Mutations in a minibinder against a Vibrio harveyi group glycosyltransferase

A valine in a short helix marks the binding site on this target, a family 52 glycosyltransferase from the Vibrio harveyi group. Around it lie loops bearing nonpolar and acidic side chains.

Target sequence: MEKTFLFTQPISDLVTEDGKIELYKEISEKYNITVIKPHPRECTDYTKHFSCLVLDKFIPAEVLISPDDKNVHLYTLNSTSVLNLKEVNDNIQVDLLALDLHDFLTQWKTDKNLK

Starting binder, 94 residues: SKREEEQFNLLFDTFIKRAKYYARKYGKSDSDINAEVIKKVVNKFRKLKEKGEGGDVEDLVDDEFVNELIKETALILYVLFKHFPKLLRATLSQ

Folding the sequences together gives this model.
């Protein structure tokens, strides 16, 4: 099966936990995420909210891909550590969804603020 | 659990893909990564992790290809042993 990863990060100082889950659900639906890799510093239990594969947060990211994997997509808000995975396989697709995390989350909250 | 098995399968498949990649790098083929080679790799890594317990060193030294595979897959092997020891053993029993 093709690997489409969402690498989450601790953003609780910028959004509520419910907001974080709503945001990651929107991302998951938009990009057809098949695997969630939680950040080691998060305490969020993503298995309560997502039906896709949720990895143990302490599994290192580099063991998730091989040098000759094809069709691997990695999504994150702005975690630059995900870019290091191109050292394992420079043909993987990495998308940073937020150039500036604060601006992105502010705009997202504004778009949802009518709730 | 299903979720534990899914995680294991992702990592074990990645381990196999890396083993095949490095086999090709060393002039071998994907078919050289077979059940016997994988068992040797995992068993030797386990003995090395157990700090050189009095296993038969000559059996381990004779296989340079196995030694190179261990070197190139050590982190994944460590993760498999730490997080999925029972599933790893069951899979190798085939």

The binder's first and third helices meet over that valine, target Val63, and the first also reaches the target loops around Leu55 and Pro67. All structures and effects on binding described here are computed, and none of these binders has been made or assayed. Each design is compared with the baseline, the best binder up to that point.

(1) Lys17Val with Arg18Leu is expected to reduce affinity sharply. In the baseline's first helix, Lys17 forms a salt bridge with target Asp69 while lying near the like-charged target Lys3. Binder Arg18 hydrogen-bonds to the target backbone at Glu62 and Ile65. The variant cannot be placed reliably, possibly because leucine cannot make those backbone bonds, though neither mutation is isolated.

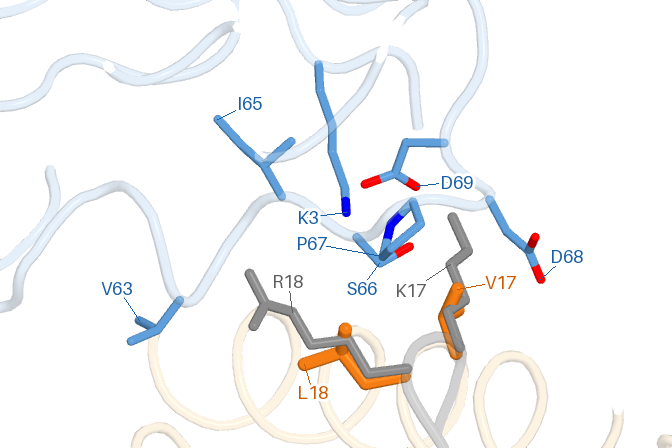
Lys17Val and Arg18Leu, with old side chains in gray, new ones in orange and target residues, including Lys3, Ile65 and Asp69, in blue. Dashes in these pictures mark polar contacts in a single prediction; the text goes by what most predictions agree on, which may be fewer bonds.

(2) Ile76Val, in the third helix, is expected to leave affinity about the same. Both side chains rest against target Val63, suggesting that isoleucine's extra carbon adds little. The baseline keeps Ile76.

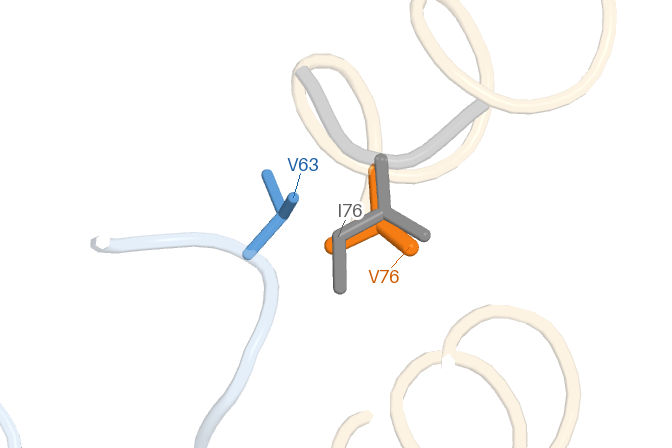
Ile76Val beside target Val63.

(3) Tyr21Glu is expected to reduce affinity greatly. The first-helix tyrosine lies against target Pro67 and Asp68, and no dependable binding mode emerges with glutamate. An aromatic ring suits a proline surface, so its loss is a likely cause, perhaps compounded by repulsion from the aspartate.

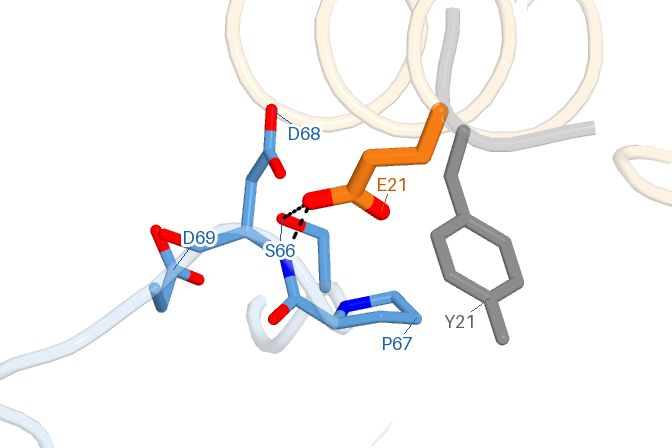
Tyr21Glu with target Ser66 through Asp69.

(4) Together, Leu11Ala and Arg18His are expected to reduce affinity. Binder Leu11 spans target Ile59 and Val63, whereas alanine reaches only Val63. Histidine keeps the arginine's contacts with target Ile65 and Pro67 but loses those with Glu62 and Ser66. Other contacts along the first helix also rearrange. Either shorter side chain could contribute to the decline.

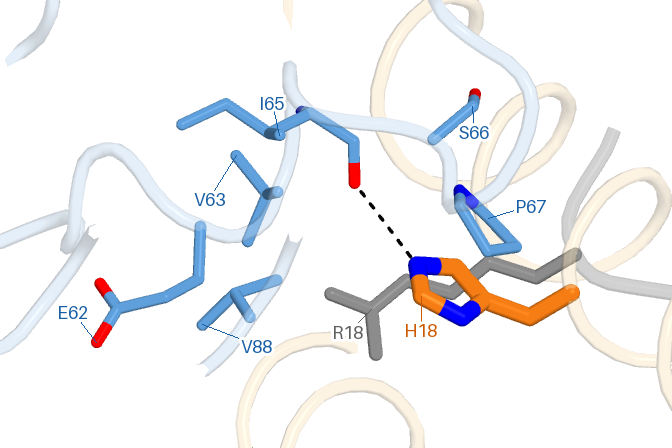
Arg18His among target Glu62, Ile65, Ser66 and Pro67.

(5) Combining Leu11Asp with Leu75Met is expected to reduce affinity severely. Both baseline leucines touch target Val63, and Leu75, in the third helix, also meets target Glu62. The variant's position is uncertain. Burying aspartate against nonpolar residues is plausibly costly, but methionine's share cannot be separated.

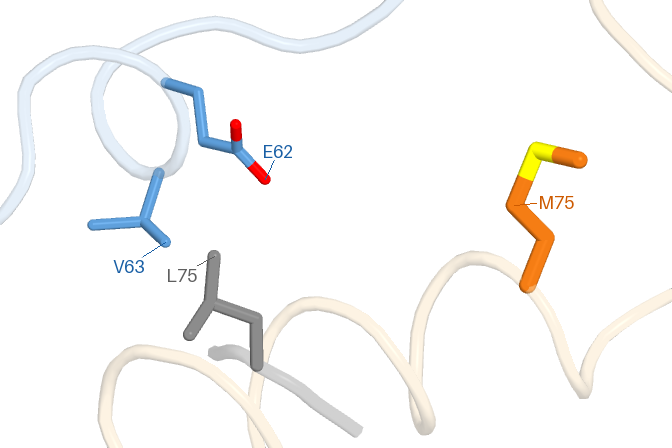
Leu75Met near target Glu62 and Val63, with the variant superimposed on the baseline pose.

(6) Gln7Asn plus Tyr21Met is expected to reduce affinity by a wide margin. Binder Gln7 lies on target Leu55 and hydrogen-bonds to the backbone of target Asp56. Asparagine may be too short for that bond, and methionine offers target Pro67 no ring. Without a trustworthy model of the complex, both explanations remain open.

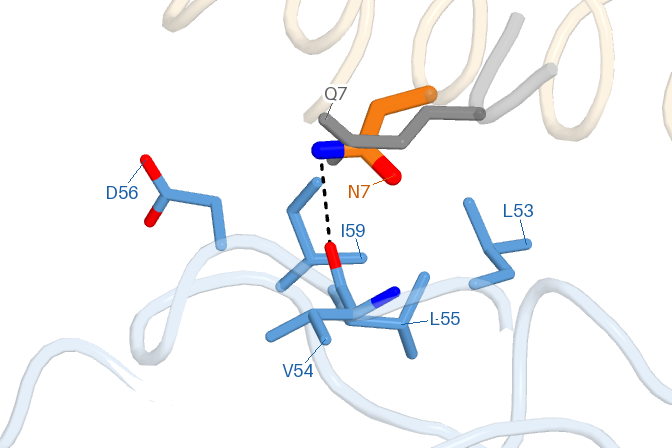
Gln7Asn beside target Leu55, Asp56 and Ile59.

(7) Arg24Glu with Val79Arg is expected to reduce affinity steeply. Binder Arg24 forms a salt bridge with target Asp68, while Val79, in the third helix, nestles against target Ile59, Pro60 and Val63. The variant finds no convincing orientation. Repulsion from the aspartate and a bulky charge on the nonpolar patch are both possible causes.

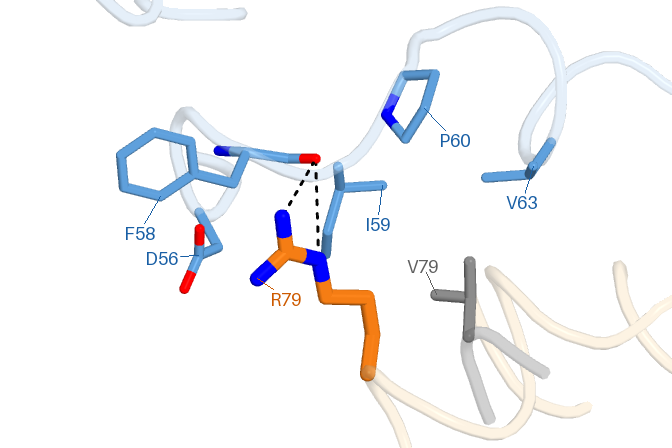
Val79Arg with target Ile59, Pro60 and Val63.

(8) Pairing Arg18Glu with Ile76Val is expected to reduce affinity greatly. Binder Val76 still meets target Val63, but Glu18 touches only target Ser66, giving up the backbone hydrogen bonds and the Pro67 contact. Since Ile76Val alone is about neutral, Arg18Glu is probably responsible: a carboxylate cannot donate hydrogen bonds to backbone carbonyls.

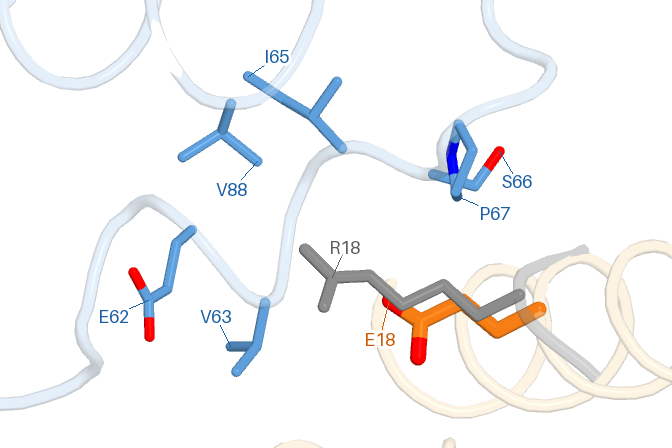
Arg18Glu near target Glu62, Ile65, Ser66 and Pro67.

(9) Thr14Leu is expected to reduce affinity sharply. The threonine sits against target Ile65 and Ser66, whereas leucine meets target Leu64. Binder Leu11 also loses target Val63, and binder Arg18 loses target Glu62 and Ser66. The larger side chain may push its neighbors in the first helix out of place.

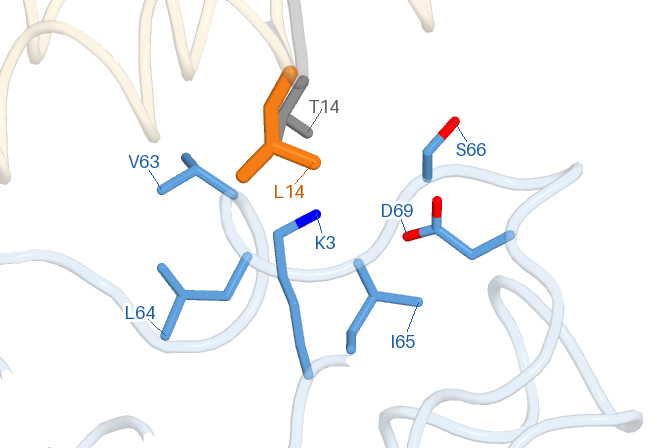
Thr14Leu with target Val63 through Ser66.

(10) Glu6Arg and Tyr21Arg together are expected to reduce affinity severely. In the baseline, Glu6 leans on target Leu53 and Tyr21 covers target Pro67 and Asp68. The new contacts cannot be assigned with confidence. Loss of the ring would fit designs 3 and 6, although Glu6Arg may contribute.

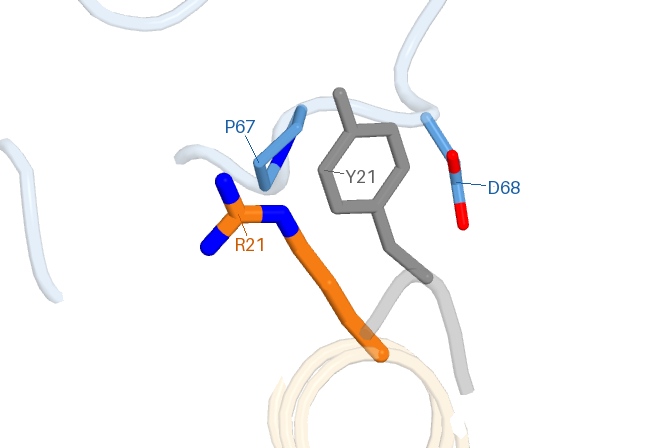
Tyr21Arg beside target Pro67 and Asp68.

(11) Arg18Tyr with Val79Lys is expected to reduce affinity steeply. No reliable complex is obtained. Tyrosine may fail to reproduce arginine's bonds to the target backbone, and lysine brings a charge where valine meets target Ile59, Pro60 and Val63. Either could account for the result.

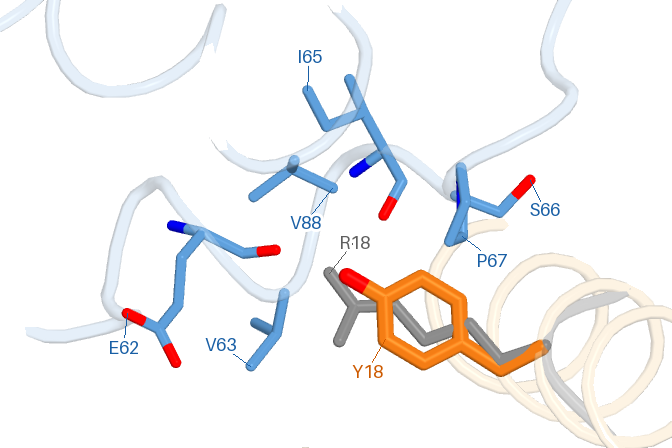
Arg18Tyr near target Glu62, Ile65 and Pro67, with the variant overlaid on the baseline pose.

(12) On its own, Val79Ala is expected to reduce affinity greatly. Valine touches target Ile59, Pro60 and Val63, but alanine makes no consistent contact with the target. Because no charge is introduced, filling this nonpolar patch appears to matter in itself.

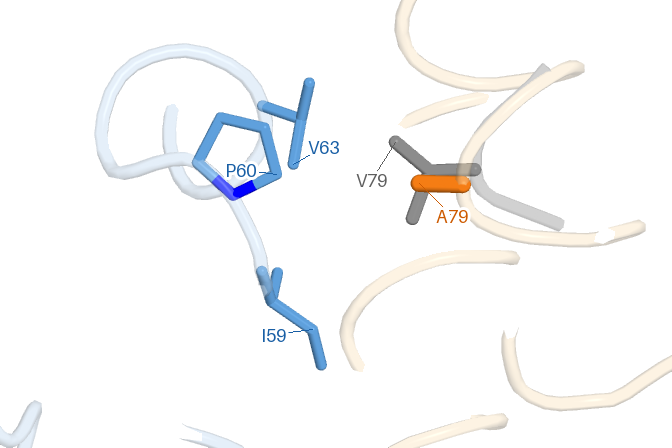
Val79Ala with target Ile59, Pro60 and Val63.

(13) Lys17Glu with Ile76Ala is expected to enhance affinity. Binder residue 17 loses its salt bridge with target Asp69 but no longer holds a positive charge near target Lys3, and it just grazes target Ser66. Binder Ala76 still touches target Val63. Binder Leu10, Thr14 and Tyr22 gain contacts with target Leu53, Leu64 and Pro67, respectively, while binder Glu6 loses target Leu53 and binder Arg18 loses target Ser66. Relieved repulsion or a closer fit could explain the gain, but neither mutation is isolated. Both enter the baseline.

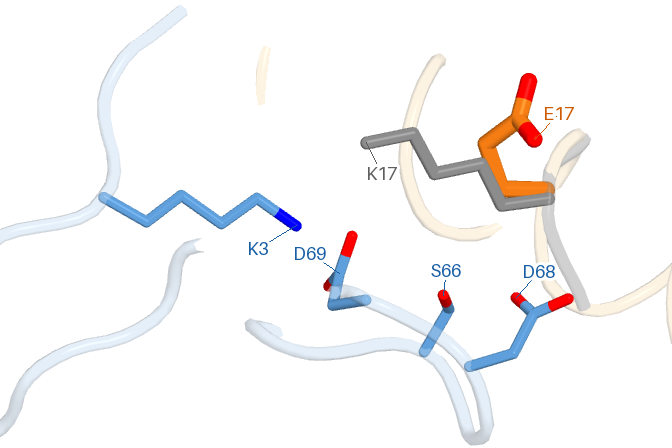
Lys17Glu among target Lys3, Ser66, Asp68 and Asp69.

(14) With Phe84Leu, affinity is expected to stay essentially unchanged. The phenylalanine, in a binder loop, touches target Ile59, whereas leucine has no lasting contact. Gains elsewhere, including a hydrogen bond between binder His83 and target Asp56, may compensate. The baseline keeps Phe84.

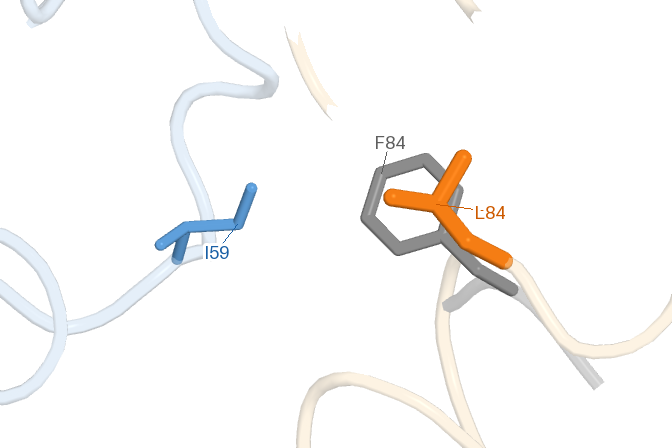
Phe84Leu beside target Ile59.

(15) Tyr22Trp is expected to make little difference to affinity. The first-helix tyrosine rests on target Pro67, which tryptophan only brushes, suggesting a peripheral contact. The mutation is not carried forward.

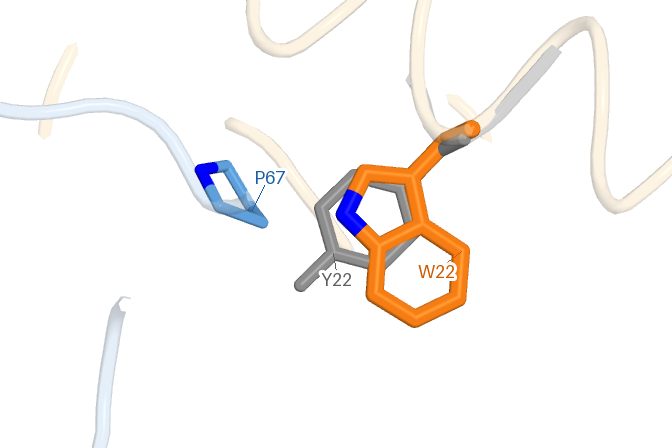
Tyr22Trp beside target Pro67.

(16) Arg3Asn is expected to enhance affinity. At the start of the first helix, arginine lies against target Thr47 and hydrogen-bonds to the target backbone at Phe50 and Cys52. Asparagine bonds instead to the backbone of target Val54, and binder Glu6 regains target Leu53. A shorter, less flexible side chain may cost less to hold in place. The mutation joins the baseline.

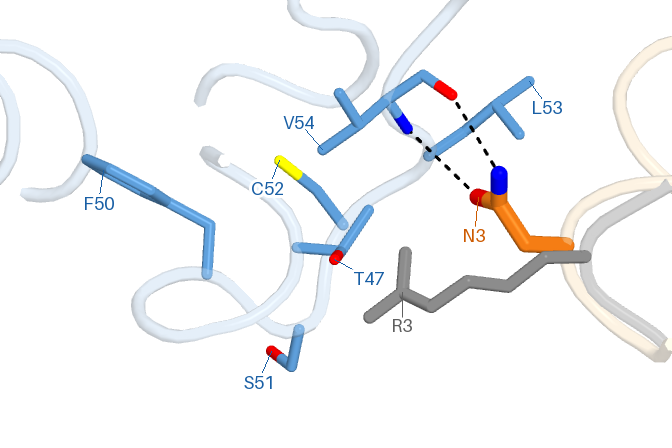
Arg3Asn with target Thr47, Phe50, Cys52 and Val54.

Design 16 is the best overall. It carries Arg3Asn, Lys17Glu and Ile76Ala, has a confidently modelled interface and is predicted to bind more tightly than the starting binder.

Final sequence: SKNEEEQFNLLFDTFIERAKYYARKYGKSDSDINAEVIKKVVNKFRKLKEKGEGGDVEDLVDDEFVNELIKETALALYVLFKHFPKLLRATLSQ

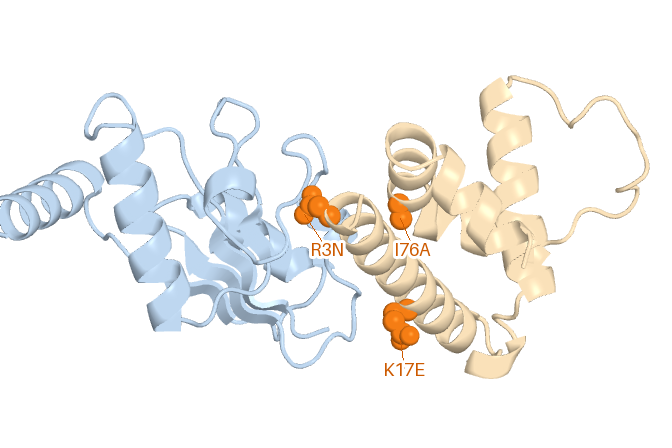
The final complex, with the target in pale blue, the binder in pale orange and the mutated side chains as orange spheres.

The predictions favor a binder that covers target Ile59, Pro60 and Val63 with nonpolar side chains. Binder Val79 has the clearest support, alongside Leu11 and Leu75, while position 76 can be small. Along target Ile65 to Asp68, they favor the binder's compact Thr14, hydrogen-bond donor Arg18 and aromatic Tyr21. Binder Gln7 and Arg24 supply further polar contacts, though, like the two leucines, they are changed only in pairs of mutations. Asparagine is preferred to arginine at binder position 3, the salt bridge at 17 appears dispensable, and 22 and 84 tolerate the replacements tried. The predictions disfavor shrinking binder residue 79, enlarging 14 to leucine, acidifying 18 or removing the ring at 21, and, less directly, placing charges against the target's nonpolar patch.